Client: The target is the ribosome assembly RNA-binding protein YhbY: MPLTTSQKKYLRGLTHDLKPVVMIADKGLSDNVLAEIEQALDHHELIKIKLRGDREQRGEWIARLIASTGAEKVHSIGQVVCLYRRHPKKPVIALPR

The starting nanobody, numbered sequentially along its chain, is: QVQLQESGGGLVQPGGSLRLSCAASGFDFSWYWMYWVRQAPEKGLEWVSTISPLSSIKYYKDSVKGRFTVSRDNAKNTLYLQMNSLKPEDAAQYYCAKARRFSEDGLENLDSRGQGTQVTVSS

Predicted starting complex, target first:
């Protein structure tokens, strides 16, 4: 089920204190970077990613990440994007209604 | 509060192998990039290897590629460095380190490191 507005606002509030788990830069969104992100979504559900590229590159990387992982973007500002994907069996973040 | 404790060093002959361990506590280990760095006598701190939080990204100093393997076990909060085909130039005090933020080579942003473990390579 898609996130409600209240749930997105809750998750966005949690992103303030997150550190980036990985950076995407000159080497781009490689298979190894994608594998790291997949595992991070499984372990943490809500993650922050640093995107060191221009606006066009960052948009392309975000679109590819969402398409590949099925994660939802809950926050994006400057060179940072925050993605959320609920674990189907063992969720770690309690979402509000 | 952050604690890192290296172990597994020792004396080996050239061509030998050692496996270093680093026990971590006081922080959520699975969120952090971890680093191996080393310091030989009369030299500055030298970056050796880096591993991503979930092990999908690993970097090595060129001179150790193919000989050293970094790994981690997040369930045990432990970082490892398997060192094969050791050379005299690998002799150093080895440290594991946690960085404040991501850096490919690890030296600029080291936040915490352990006491180190000595690796000695001699004939």
């Amino acid at each position: 089920m898609p996130l409600t507005t209240s749930q997105k606002k809750y998750l966005r509030g949690l992103t303030h204190d997150l550190k980036p788990v990985v950076m995407i830069a000159d080497k781009g969104l490689s298979d190894n970077v994608l594998a790291e992100i997949e595992q991070a979504l499984d372990h943490h559900e809500l993650i922050k990613i640093k995107l060191r590229g221009d606006r066009e590159q960052r948009g392309e990387w975000i679109a590819r990440l969402i398409a590949s992982t099925g994660a939802e973007k809950v926050h994006s500002i400057g060179q940072v994007v925050c993605l959320y994907r609920r674990h189907p069996k063992k969720p770690v973040i309690a979402l509000p209604r | 509060q952050v604690q890192l404790q290296e172990s597994g060093g020792g004396l080996v002959q050239p061509g030998g192998s050692l496996r270093l361990s680093c026990a971590a506590s006081g922080f959520d280990f699975s969120w952090y990039w971890m680093y191996w760095v080393r310091q030989a006598p009369e030299k500055g701190l030298e970056w050796v290897s880096t591993i991503s939080p979930l092990s999908s990204i690993k970097y090595y100093k060129d001179s150790v590629k193919g000989r050293f393997t970094v790994s981690r076990d997040n369930a045990k909060n432990t970082l490892y460095l398997q060192m094969n085909s050791l050379k005299p130039e690998d002799a150093a005090q080895y440290y594991c380190a946690k960085a404040r933020r991501f850096s490919e080579d690890g030296l600029e942003n080291l936040d915490s490191r352990g006491q180190g473990t000595q690796v000695t390579v001699s004939s």

Consultant: All the structures and binding effects here are computed, and would take experiments to confirm.

Client: Can the binder swap Phe102Tyr be regarded as beneficial for engaging the target?

Consultant: No, it is predicted to be highly detrimental. Phe102, in the binder's CDR3 loop, rests against the target's Met23. Tyrosine adds only a hydroxyl, yet the mutant has no reliable bound pose. A polar group may be awkward there in this design, though the contacts don't explain so large a loss.

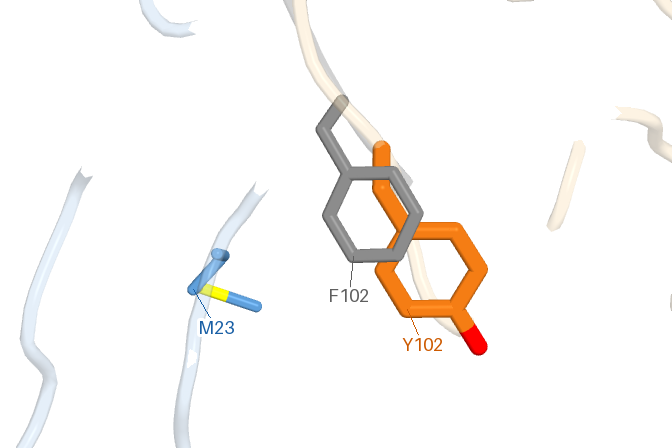
Phe102Tyr laid onto the earlier pose near Met23, with the old side chain gray, the new one orange and the target residue blue. Throughout, dashed lines are the polar contacts of just the one model drawn; the discussion ignores those that don't recur across predictions.

Client: Is the Ser56Tyr mutant worth pursuing for binding?

Consultant: No, it is expected to bind worse. Ser56 in CDR2 sits against the target's helical Ala35 and Glu36, and hydrogen bonds to Glu36 and Gln39. With tyrosine, the binder's placement becomes uncertain. The ring probably holds its hydroxyl too far out to replace serine's.

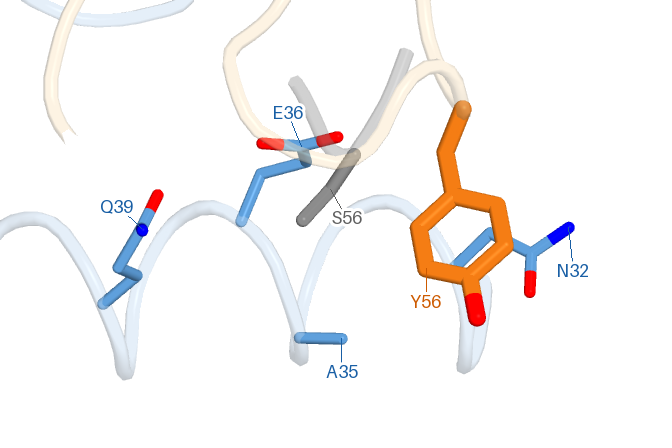
Ser56Tyr beside the target's Asn32, Ala35, Glu36 and Gln39.

Client: Does Ser56Gly strengthen binding to the target?

Consultant: No, predicted binding gets much weaker, and no convincing complex forms. Glycine lacks the hydroxyl that bonds to the target's Gln39 and Glu36 backbone, and it may loosen the loop. Since larger and smaller residues both lose, serine's particular reach seems to matter.

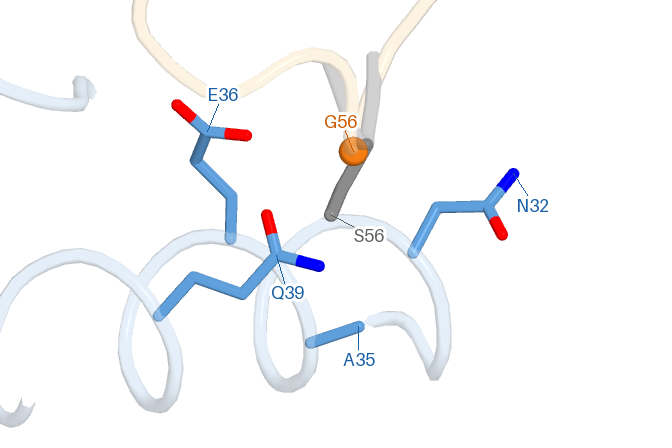
Ser56Gly with the target's Asn32, Ala35, Glu36 and Gln39.

Client: Does Tyr32Glu turn this into a better or a worse binder?

Consultant: A far worse one, by prediction. Tyr32 in CDR1 has no consistent contact with the target, so lost contacts can't explain why the mutant fails to settle on it. The ring may support the binder's own loops in a way that a charged glutamate cannot.

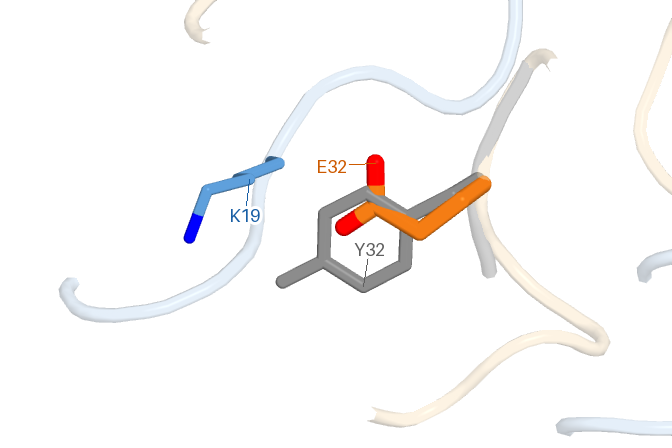
Tyr32Glu laid onto the earlier pose, with the target's Lys19.

Client: Does binding get worse or better with Ser52Tyr?

Consultant: Much worse, the predictions say. Ser52 in CDR2 lies against the target's Glu36 and hydrogen bonds to it, whereas the mutant has no clear way of docking. A bulky ring probably cannot fit where the loop comes so close to the helix.

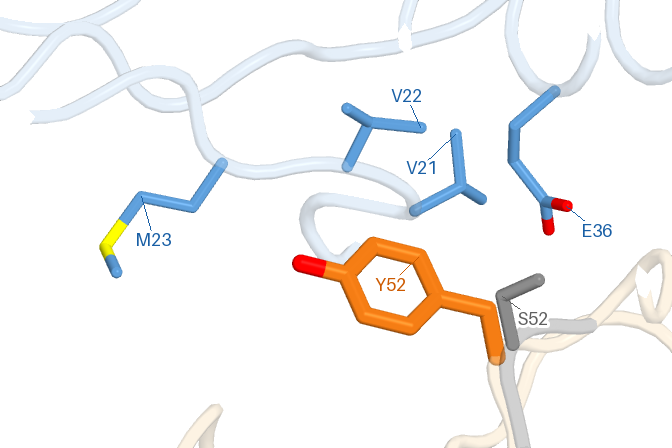
Ser52Tyr with the target's Val21, Val22, Met23 and Glu36.

Client: Evaluate Leu54Gly: better binder, worse binder, or equivalent?

Consultant: A much worse binder, as modelled. Leu54 in CDR2 nestles among the target's Glu36, Gln39, Ala40 and His43, while its backbone bonds to Glu36. Glycine leaves no dependable pose, plausibly because it empties that hydrophobic contact and makes the loop more flexible.

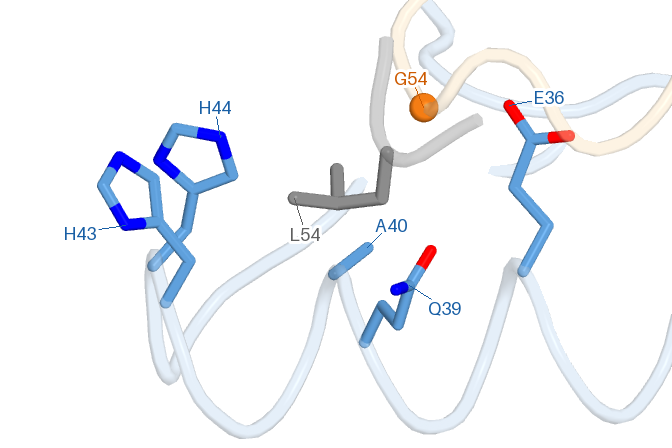
Leu54Gly among the target's Glu36, Gln39, Ala40, His43 and His44.

Client: Can Ser52Asn be regarded as beneficial?

Consultant: No, it is computed to be very detrimental. Asparagine can donate a hydrogen bond, as serine does to the target's Glu36, but the mutant cannot be placed with any certainty. Its longer amide may not suit the spacing.

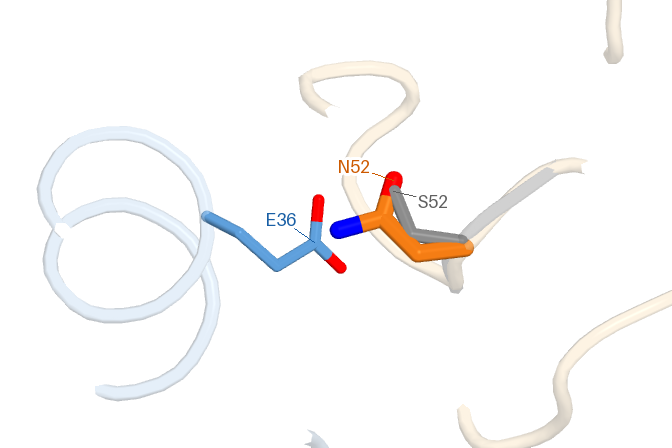
Ser52Asn overlaid on the earlier pose beside the target's Glu36.

Client: Is Ser52Thr worth pursuing?

Consultant: No, it is predicted to bind far worse, with no well-defined complex. Threonine keeps a hydroxyl for the target's Glu36, but its extra methyl may crowd the loop or turn that hydroxyl unfavorably. The starting sequence remains the best design so far.

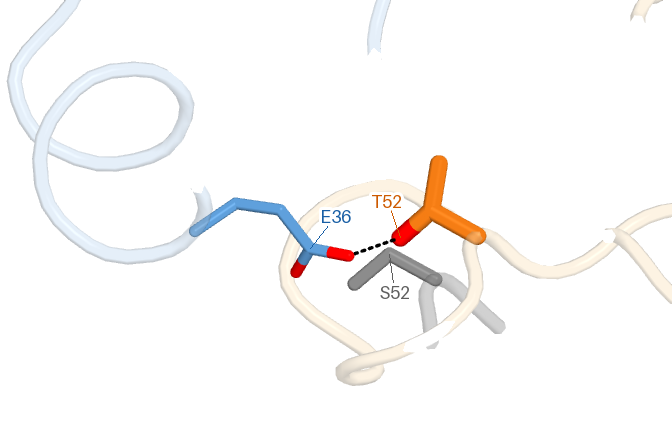
Ser52Thr next to the target's Glu36.

Client: Does Leu54Phe strengthen binding?

Consultant: Yes, it greatly strengthens predicted binding. Phenylalanine keeps leucine's contacts with the target's Glu36, Gln39, Ala40 and His43, and also reaches His44. Its backbone now bonds to Gln39 as well as Glu36. Elsewhere, the binder's Phe102 gains contact with the target's Pro20 and Lys50. The broad, flat ring probably fills the space by the histidines better and seats the whole binder more snugly. This mutant becomes the best design so far.

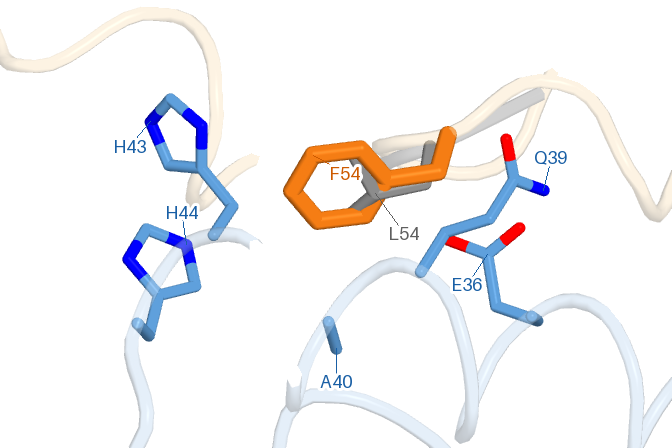
Leu54Phe among the target's Glu36, Gln39, Ala40, His43 and His44.

Client: With Phe54 in place, does Ser52Thr make a better or a worse binder?

Consultant: A worse binder, as computed. This time the complex is well defined, and threonine touches and hydrogen bonds to the target's Glu36 just as serine does. Those contacts don't explain the loss. The methyl may impose a strain that the Phe54 design withstands better.

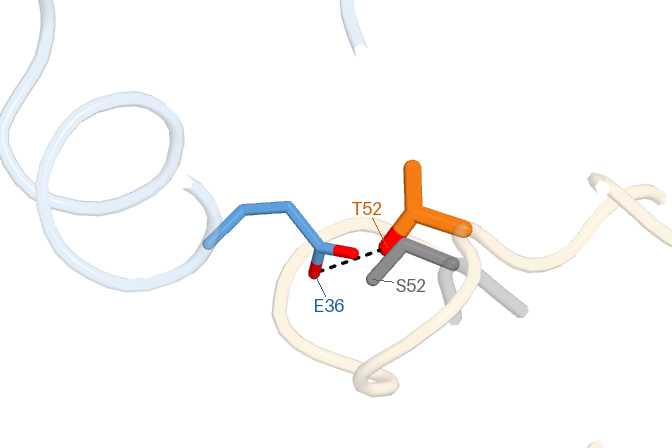
Ser52Thr in the Phe54 design, beside the target's Glu36.

Client: Does binding get worse or better with Pro53His?

Consultant: Much worse is the expectation. Pro53 in CDR2 only grazes the target's Val21 and Glu36, and with histidine no trustworthy pose emerges. There may be too little room for a large, polar ring between the binder's Ser52 and Phe54.

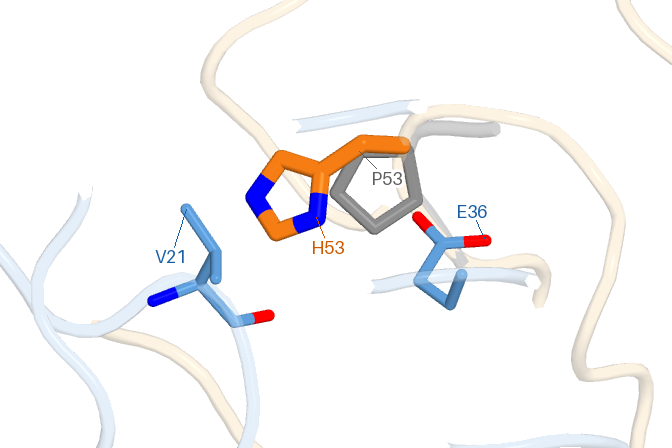
Pro53His near the target's Val21 and Glu36.

Client: Evaluate Ser52Asn on the Phe54 design: better, worse, or equivalent?

Consultant: A far worse predicted binder. Where serine has a defined bond to the target's Glu36, asparagine again leaves the docking unresolved. Better packing at binder position 54 apparently cannot make up for an ill-fitting side chain here.

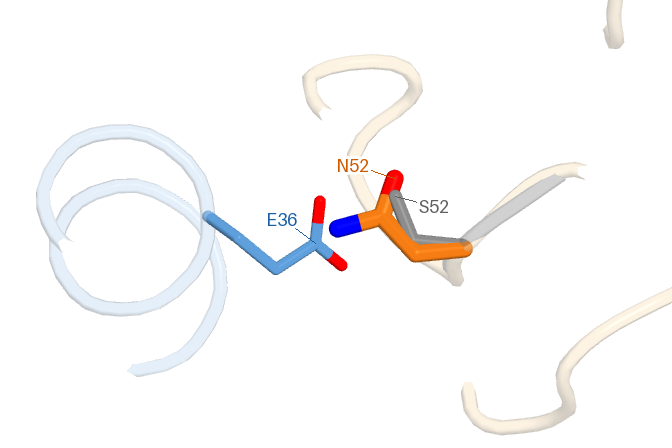
Ser52Asn laid onto the Phe54 design's pose, with the target's Glu36.

Client: Can Pro53Ala be regarded as beneficial for engaging the target?

Consultant: No, it is predicted to be inconsequential. Alanine frees the backbone NH that proline lacks, and a backbone hydrogen bond to the target's Glu36 replaces proline's glancing contacts. The binder's Phe102 also picks up the target's Val22. Losing proline's rigidity may offset these gains. The best design so far keeps Pro53.

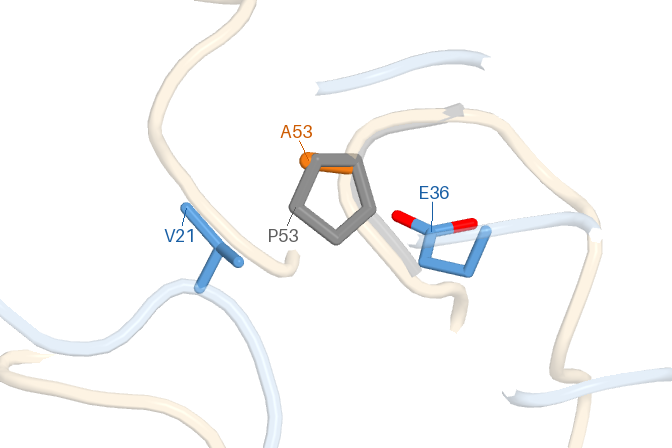
Pro53Ala near the target's Val21 and Glu36.

Client: Is the binder's Ser30Asn mutant worth pursuing?

Consultant: No, it is expected to bind much worse. In the best design so far, Ser30 in CDR1 hydrogen bonds to the target's His43 and, through its backbone, to His44. The mutant finds no settled position. Asparagine may be too long to preserve both bonds together.

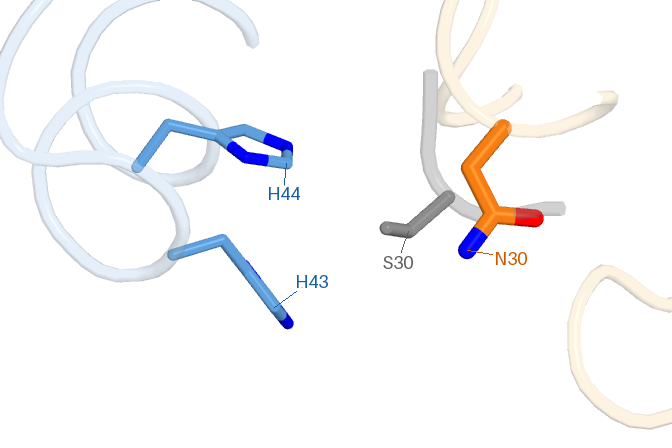
Ser30Asn beside the target's His43 and His44.

Client: Does Ile57Arg strengthen binding?

Consultant: No, modelled binding gets far weaker. Ile57 in CDR2 lies across the target's Asn32, Val33 and Glu36. Arginine could in principle pair with that glutamate, but no credible complex results. The spot seems to suit a compact hydrophobic group, and a long charged one might disturb the bonds already surrounding Glu36.

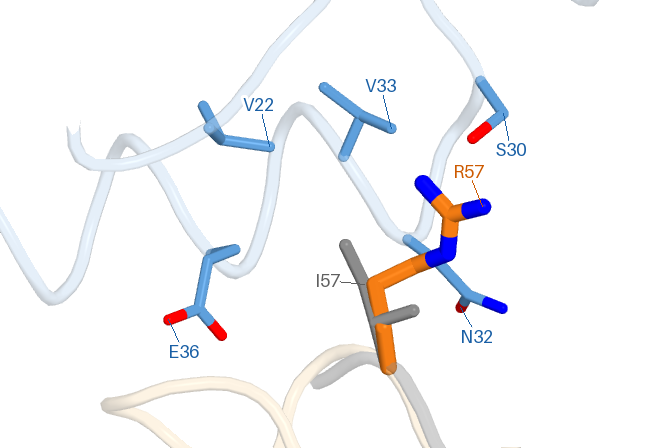
Ile57Arg overlaid on the earlier pose, with the target's Val22, Ser30, Asn32, Val33 and Glu36.

Client: Does Ser103Gly make this a better or a worse binder?

Consultant: A better binder, by prediction. Neither serine nor glycine at this CDR3 position makes lasting contact with the target, so the contacts offer no explanation. Glycine may let the loop bend more comfortably beside the binder's Phe102. The swap joins Phe54 in the best design so far.

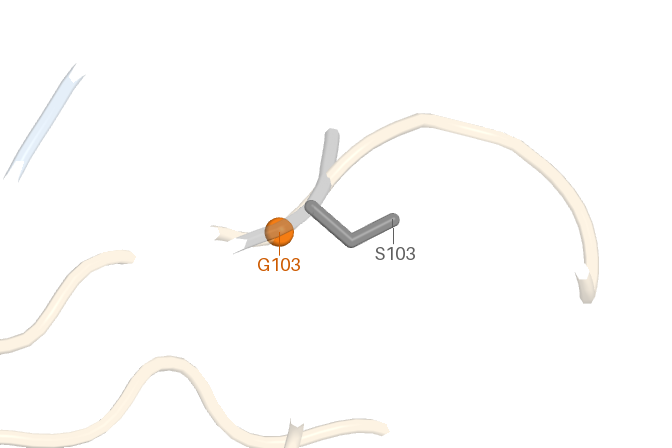
Ser103Gly, with no target residue near enough to be drawn.

Client: With Phe54 and Gly103 present, does binding get worse or better with Phe102Tyr?

Consultant: Most likely neither, as predicted binding is about the same. Both rings lie against the target's Met23 and Lys50, and tyrosine trades Pro20 for Val22. The swap that badly hurts the starting design is tolerated here, though the difference cannot be assigned to Phe54 or Gly103 alone. Phe102 stays.

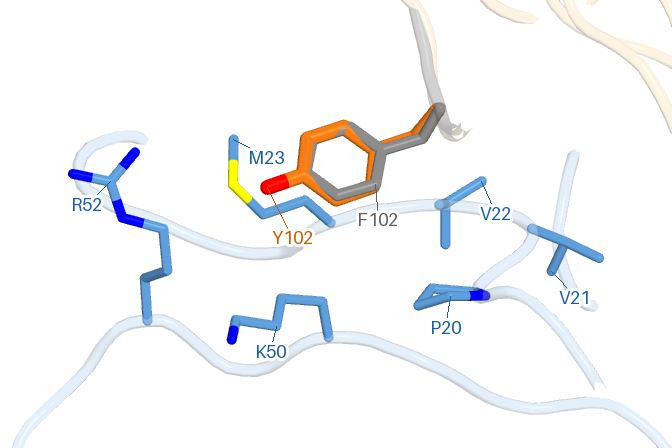
Phe102Tyr with the target's Pro20, Val21, Val22, Met23, Lys50 and Arg52.

Client: Which design is best overall?

Consultant: The one carrying Leu54Phe and Ser103Gly, which has a confidently modelled interface and is predicted to bind far better than the start: QVQLQESGGGLVQPGGSLRLSCAASGFDFSWYWMYWVRQAPEKGLEWVSTISPFSSIKYYKDSVKGRFTVSRDNAKNTLYLQMNSLKPEDAAQYYCAKARRFGEDGLENLDSRGQGTQVTVSS

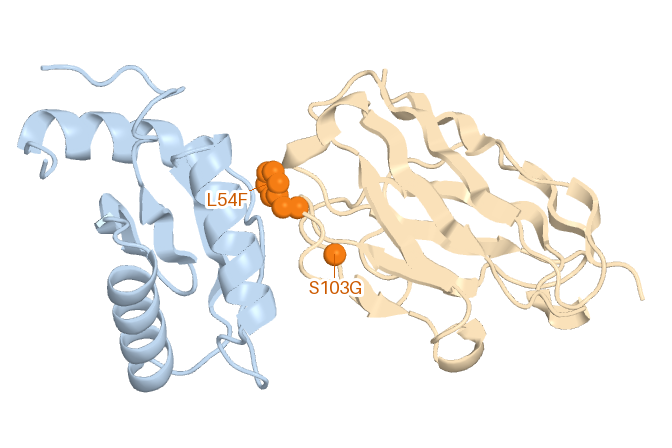
The whole final complex, with the target pale blue, the binder pale orange and the side chains that differ from the start as orange spheres.

Client: What does this target want from a binder?

Consultant: The predictions favor a CDR2 fitted closely to the target's helix around Glu36. The binder's Ser52 side chain and the backbones of Phe54, Ser55 and Ser56 all hydrogen bond to that glutamate. Serine is preferred at 52 and 56, an aromatic ring reaching the target's His43 and His44 at 54, and hydrophobic isoleucine over arginine at 57. Position 53 accepts a small residue, proline or alanine.

In CDR1, they favor Ser30 against those same histidines. The binder's Trp31 covers the target's Leu18, Val21 and His44, while Trp33 meets Val22 and bonds to the Val21 backbone, although no swap tests either tryptophan. In CDR3, they favor glycine at 103 and a ring at 102 against the target's Met23, with phenylalanine the safer choice.

The predictions argue against enlarging the binder's serines at 30, 52 and 56, even by a methyl at 52. They also disfavor glycine at 54 or 56, histidine at 53, arginine at 57, and glutamate in place of Tyr32, even though that tyrosine has no steady contact with the target.